A protein surface rich in leucine poses a chemical problem: its greasy side chains offer plenty to bury but few directional bonds to hold a partner in one orientation. The site considered here, on a bacterial HxlR-type helix-turn-helix protein, was such a surface, mostly helical and dotted with aromatic and charged residues.

Target sequence: MTDLLHGSREVTLFDVYAADCPARDLLSLATGRWAVLVVGALQDGPLRFGALRRRLEGISAKVLTEKLREMEDGGLLDRRVDDRPLAVHYELTPLGRGLVEPLAALRAWAETSCDGARDRTGGATATGG

Starting binder, a 63-residue minibinder: PSAEELVRRVNELYRRYEEAGEVDLWVLLHVQLAAEMLKIAEEAPEHAEPPKKIAEISIRQLQ

Predicted structure:
Amino acid sequence: MTDLLHGSREVTLFDVYAADCPARDLLSLATGRWAVLVVGALQDGPLRFGALRRRLEGISAKVLTEKLREMEDGGLLDRRVDDRPLAVHYELTPLGRGLVEPLAALRAWAETSCDGARDRTGGATATGG
Amino acid sequence: PSAEELVRRVNELYRRYEEAGEVDLWVLLHVQLAAEMLKIAEEAPEHAEPPKKIAEISIRQLQ
């Protein structure tokens, strides 16, 4: 009996693949590669767009802008506009801050899974070298 | 803890929040992340420790 939040209709939240799950889009957003990295970059305090972009090497300005907007709309971060000098900062909300530790563990697991896959002992390696 | 024990914890915590009228996006996200990780742990027992750890971390956010 391994029923995760066994399900009557009101506990279908464990069925994250159900079309009517209200948190599905937010979970998908929060576990995306860029969102995980944005959360990690902001864990120590607010950052401006340029600082975020420098920490997320390889992201275009357009993609970062879109991701930040999605995360703001989802309640994971806030955008603050300061006025001396004029600057925009991004900062995690309490919701986003609660994801810092789980998402860091998820990222670490993804990295070790790649190494684990290479650790197969099925045959000879390095015949070309 | 076993995956079965973690499932019981998630169910118990969710019911507490529900009875208090405090289920919001924060609760939903951590419950769903934990559940998804525990399902993966069952499906891939040789790699179960990392997803169980992630589930446990999410569960601690709810305590």

All structures and binding effects below came from computational prediction, and none from laboratory measurement.

The binder had three helices. The first touched target Leu4 and Phe14, the second lay across target Leu26, Leu27 and Leu95, and the third ran from target Glu101 to Trp109. Each candidate added mutations to the best binder so far, called the incumbent.

Computed against the starting design, V31A/E36D was negative for binding. Binder Val31 had rested on target Phe14, while Glu36 only grazed target Leu27. Both second-helix side chains became shorter, and no reliable placement emerged to show which mattered.

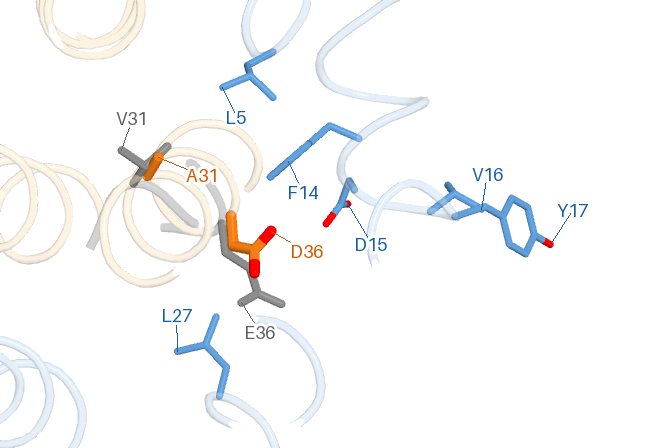
E36D and V31A near target Phe14 and Leu27, with old side chains gray, new ones orange and target residues blue. Dashes in these pictures mark polar contacts in a single prediction; the text follows the consensus of the predictions, so the two can differ.

For L29I/V31A/E36D, the predicted consequence for complex formation was little difference. The binder shifted: Ile29 kept target Leu26 and Leu27 but traded Leu95 for Leu99, and Ala31 met target Tyr17. Since only L29I distinguished this candidate from the previous one, the branched isoleucine apparently offset the other two mutations. The incumbent stayed.

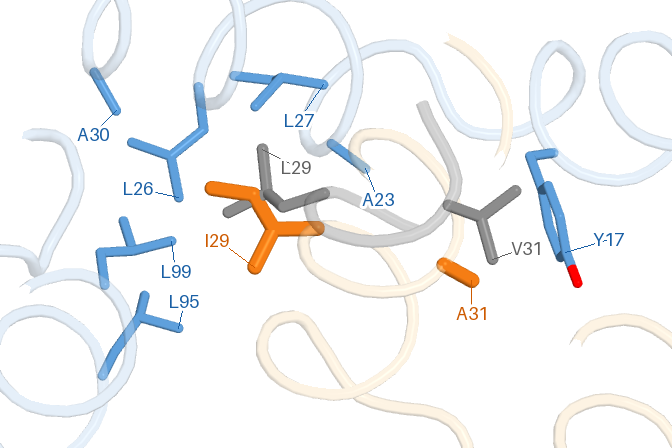
L29I and V31A with target Tyr17, Leu26, Leu27 and Leu99.

Following H30Q/I54V/R60Y, the binder was predicted to bind more weakly. Its Ile54 had packed against target Ala105, Leu106 and Trp109, whereas His30 and Arg60 made glancing contacts. Valine may have underfilled that hydrophobic patch, but no dependable structure was available to check.

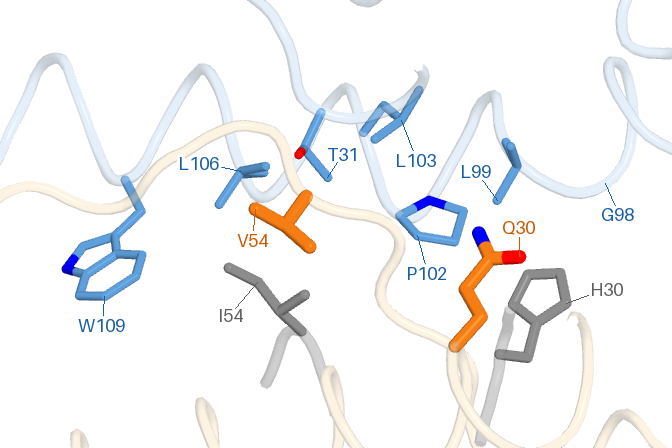
I54V and H30Q, overlaid on the earlier pose, with target Leu99, Pro102, Leu106 and Trp109.

Predicted binding by L25V/V31L/E36Y trailed that of the incumbent. Binder Leu25 had reached target Leu26 and Leu95. Shortening it while enlarging two other residues on the same helix may have spoiled the fit, and the complex became uncertain.

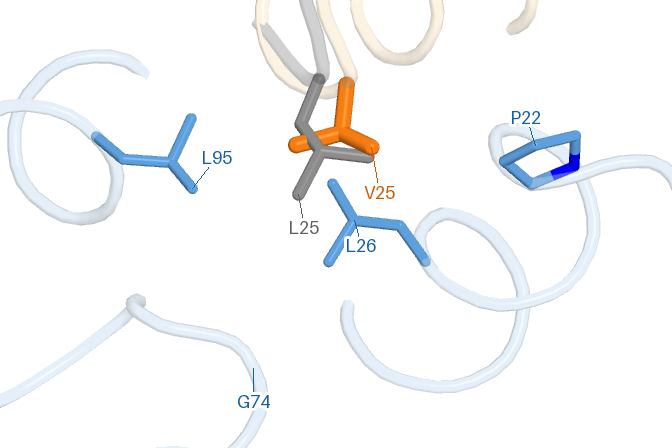
L25V with target Pro22, Leu26 and Leu95.

In the computed comparison, L29I/Q32F was negative for binding, with no convincing placement. Binder Gln32 had lain against target Leu27. Isoleucine at 29 had been tolerated earlier, so suspicion fell on the rigid phenylalanine ring, perhaps too bulky there.

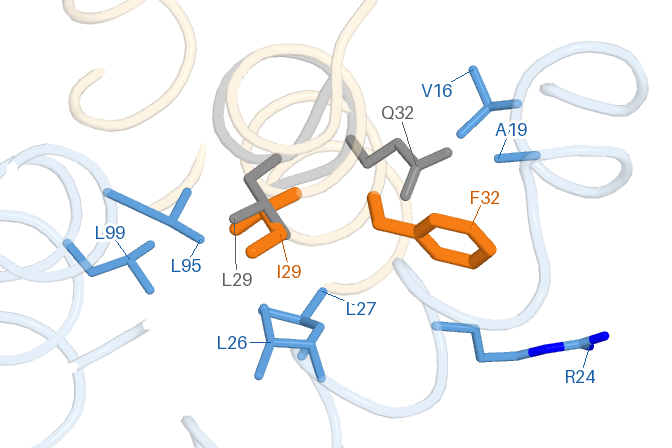
L29I and Q32F with target Val16, Arg24, Leu26 and Leu27.

Q32A/P51A/I57K brought a predicted loss in complex formation. It altered three binder contacts at once: Gln32 with target Leu27, Pro51 with target Trp109, and Ile57 with target Glu101 and Pro102. Reduced nonpolar packing was a plausible cause, although the variant could not be placed reliably.

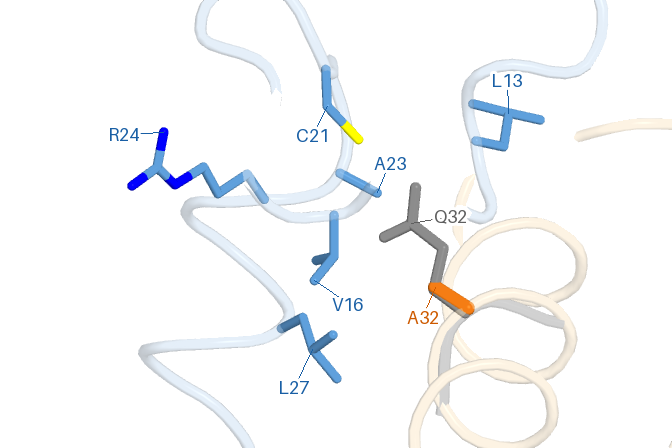
Q32A, overlaid on the earlier pose, with target Ala23, Arg24 and Leu27.

With K39Y/I40V/E42K, the binder was expected to bind about as strongly as before. Its Val40 still met target Trp109, Tyr39 found no steady partner, and Lys42 merely brushed target His6. As the binder moved, it gained packing on target Tyr17 and lost some on Phe14, changes that may have cancelled. The incumbent was kept.

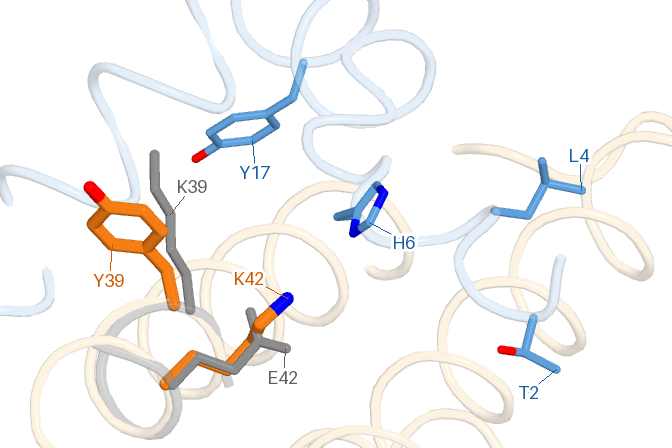
E42K and K39Y with target Leu4, His6 and Tyr17.

Modelled binding by L29I/V31A/Q32L far surpassed that of the incumbent, and this candidate replaced it. In a shifted pose, binder Leu32 nestled among target Val16, Tyr17 and Ala23, where glutamine had packed on Leu27. Binder Ala31 moved from target Phe14 to Val16, and Ile29 held target Leu26 and Leu27. The same L29I/V31A pair had only broken even alongside E36D, which suggested that a flexible, nonpolar leucine suited position 32, at least in this company.

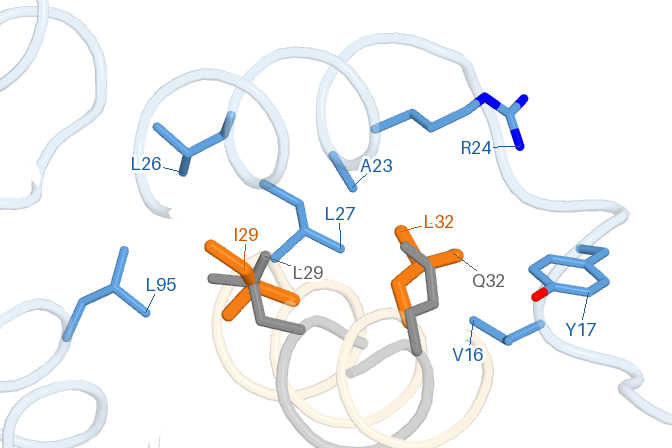
L29I and Q32L with target Val16, Tyr17, Ala23, Leu26 and Leu27.

Computed against the new incumbent, N11S/H30K/L38D was strongly negative for binding. Binder Asn11 had hydrogen-bonded to the backbone of target Asp15 and, like Leu38, packed on target Phe14; His30 had lain on target Gly98 and Leu99. Two charges thus arrived at nonpolar contacts, a possible reason that no trustworthy complex emerged.

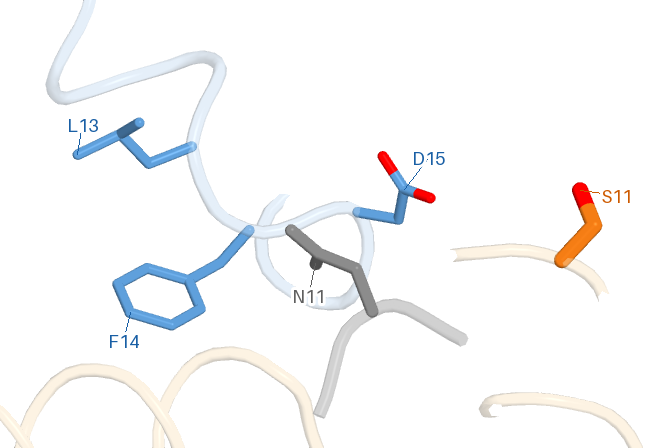
N11S, overlaid on the earlier pose, with target Leu13, Phe14 and Asp15.

The predicted consequence of V7T/A31E/P51R was a large loss in complex formation. These binder positions had touched target Phe14, Val16 and Trp109, respectively. The variant had no clear placement, perhaps because burying polar or charged groups costs them their contact with water.

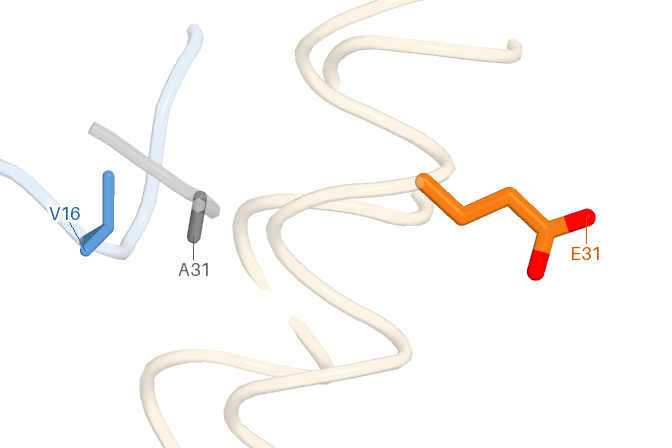
A31E, overlaid on the earlier pose, beside target Val16.

Following M37F/A44H, the binder was predicted to bind far more weakly. Its Phe37 kept methionine's contact with target Leu106 and added Trp109, while His44, in a loop, had no steady partner. Binder Glu36 even gained a backbone hydrogen bond to target Tyr17. The contacts did not explain the loss.

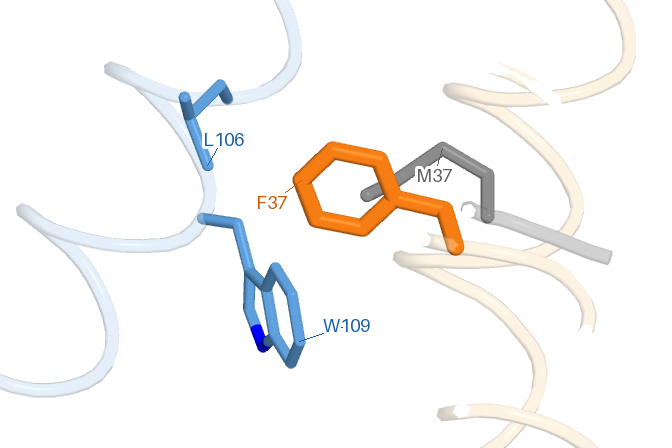
M37F with target Leu106 and Trp109.

Expected binding by L33A/A35D fell far behind that of the incumbent. Binder Leu33 had bridged target Leu27 and Pro102, and Ala35 had faced target Phe14 and Tyr17. Opening a cavity and setting a carboxylate against aromatic rings could each have hurt; with no reliable structure, they could not be separated.

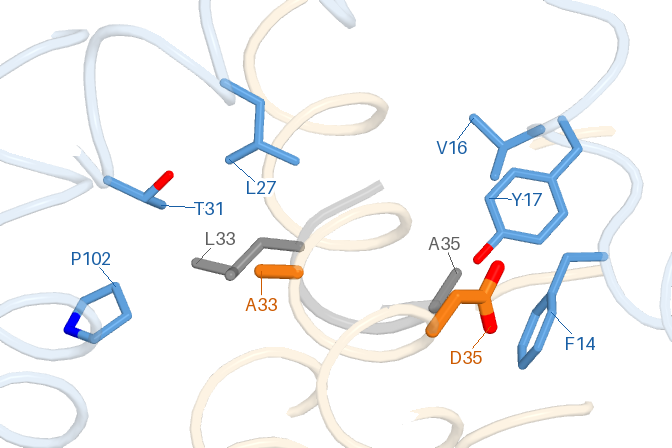
A35D and L33A, overlaid on the earlier pose, with target Phe14, Tyr17, Leu27 and Pro102.

Computed against the incumbent, V10L/E36D was positive for binding and was carried forward. The pose shifted, and binder Leu10 lost valine's contact with target Phe14. Binder Asp36 kept glutamate's hydrogen bond to target Tyr17 and added a salt bridge with target Arg24. That charge pair may have contributed, but E36D had brought no gain in two earlier candidates, so any benefit probably depended on its surroundings.

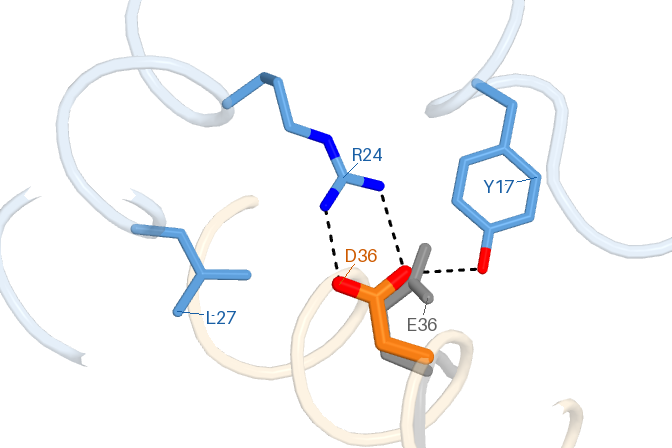
E36D with target Tyr17, Arg24 and Leu27.

For I29F/E46N, the predicted effect on complex formation was a large loss, with no credible placement. Binder Glu46 sat in a loop without steady contacts, whereas Ile29 pressed on target Leu26 and Leu27. An oversized ring at 29 seemed the likelier cause, since both leucine and isoleucine had fitted there.

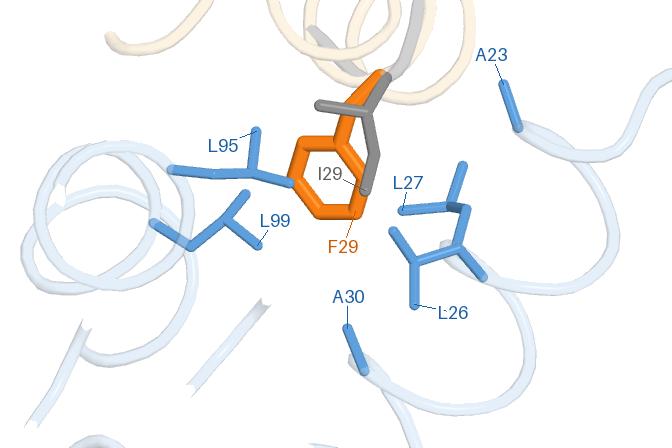
I29F, overlaid on the earlier pose, with target Ala23, Leu26 and Leu27.

After A20R/M37F/A44H, the binder was expected to bind much more weakly. Its Arg20 and Phe37 behaved differently: the first, like His44, made no steady target contact, while the second packed on target Leu106 and Trp109, where methionine had only skimmed Trp109. The pose shifted, and binder Arg60 lost its salt bridge with target Glu101. The ring may have gained local packing at the expense of the wider fit.

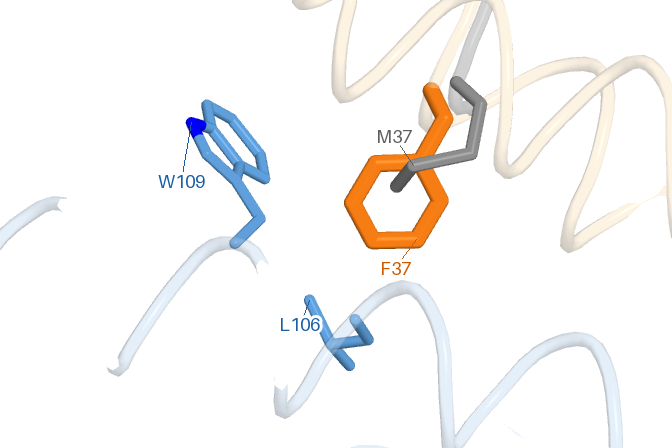
M37F beside target Leu106 and Trp109.

Predicted binding by A20R/W26R/A44H surpassed that of the incumbent, and all three mutations were retained. Binder Arg26 kept tryptophan's contact with target Leu95 but lost Gly98, and Arg20 and His44 again had no steady partners, so the contacts left the gain unexplained. Because this candidate shared A20R/A44H with the previous one, the comparison did point to M37F as the likely liability there.

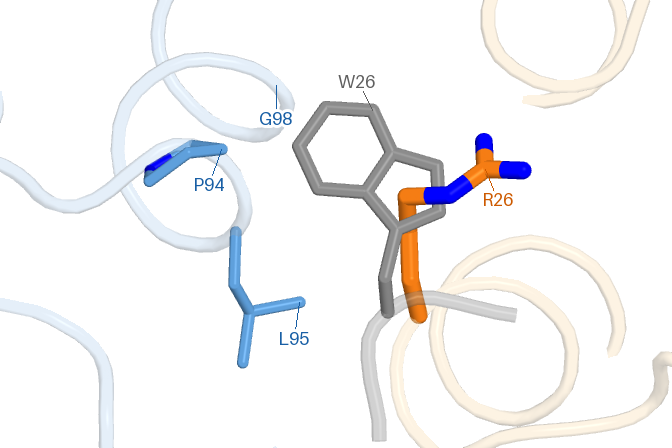
W26R with target Pro94, Leu95 and Gly98.

In the computed comparison, L25F/P50G was negative for binding. Binder Phe25 kept target Ala23 and Leu26 but exchanged Leu95 for Pro22, and Gly50 scarcely reached target Trp109, on which proline had packed. Either lost contact could have mattered, as could glycine's tendency to loosen a helix.

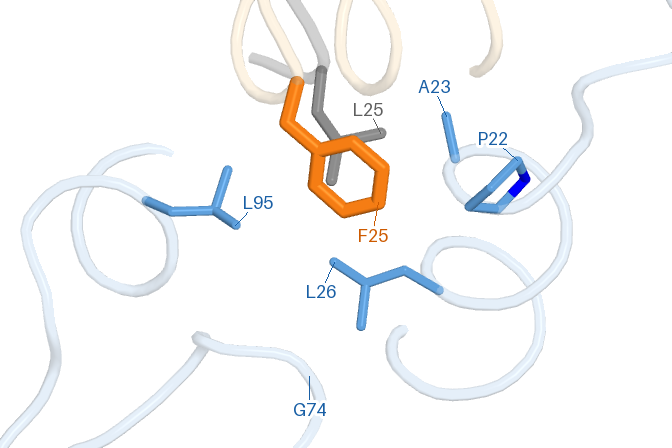
L25F with target Pro22, Ala23, Leu26 and Leu95.

R26L/K39Q meant a predicted loss in complex formation. Binder Leu26 touched target Leu95 just as arginine had, but Gln39 gave up lysine's packing on target Leu5. Lysine's long hydrocarbon stem may have been useful in this pose, though both mutations also removed positive charge.

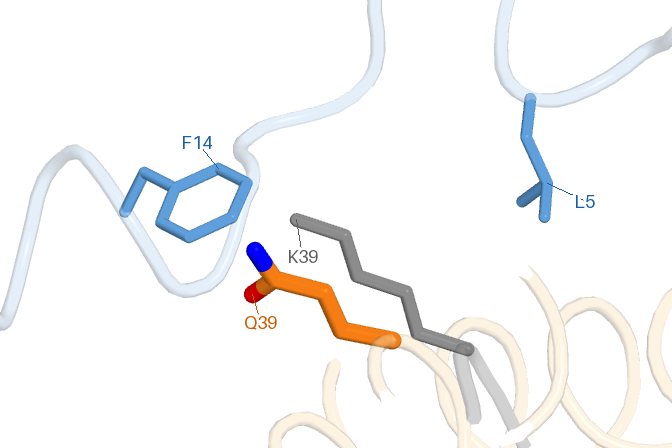
K39Q with target Leu5 and Phe14.

Following N11S/I54Y/I57V, the binder was predicted to bind far more weakly and could not be placed reliably. Its Asn11 had only brushed the target, but Ile54 had packed on target Ala105, Leu106 and Trp109, and Ile57 on target Glu101 and Pro102. Tyrosine may have crowded the first patch while valine underfilled the second.

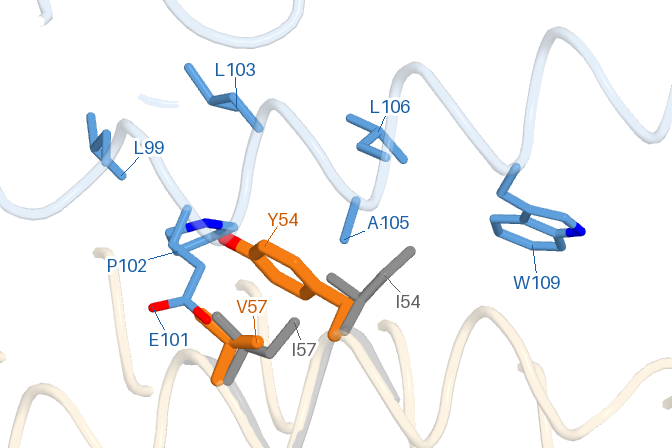
I54Y and I57V, overlaid on the earlier pose, with target Glu101, Pro102, Leu106 and Trp109.

The best design overall carried V10L/A20R/W26R/L29I/V31A/Q32L/E36D/A44H. Its predicted binding far exceeded that of the start, and its interface was modelled with confidence.

Final binder sequence: PSAEELVRRLNELYRRYEERGEVDLRVLIHALLAADMLKIAEEHPEHAEPPKKIAEISIRQLQ

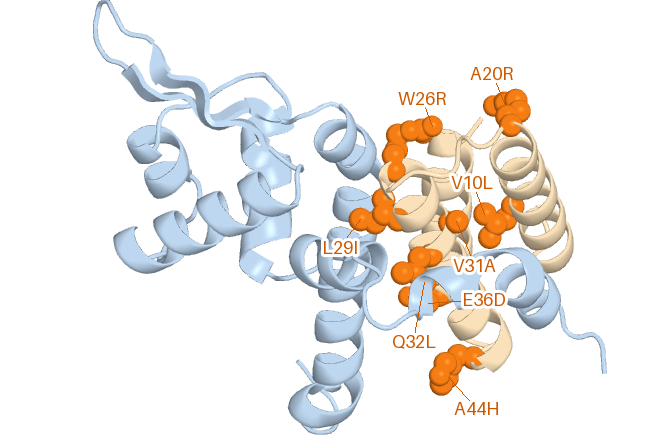
The whole final complex, with the target pale blue, the binder pale orange and side chains that differ from the start as orange spheres.

For this target, the predictions favored a ridge of medium-sized aliphatic side chains on the binder's second helix: Leu25 against target Ala23, Leu26 and Leu95; Ile29 against target Leu26 and Leu27; Leu33 against target Leu27; and Leu32, beside a small Ala31, against target Val16, Tyr17, Ala23 and Arg24. A second nonpolar cluster, binder Met37, Ile40, Pro50, Pro51 and Ile54, surrounded target Trp109, with binder Ile57 nearby on target Pro102. The favored design also paired complementary charges, binder Asp36 with target Arg24 and binder Arg60 with target Glu101, and laid binder Arg26 and Lys39 against target Leu95 and Leu5.

The predictions disfavored candidates with aromatic rings at binder positions 25, 29, 32, 37 or 54, shortened side chains at 25, 33 or 54, or new charges at nonpolar contacts such as 31, 35 and 38. Because mutations always came in groups, these preferences remained inferences, but they pointed toward matching the size of each side chain to its patch over simply adding hydrophobic bulk.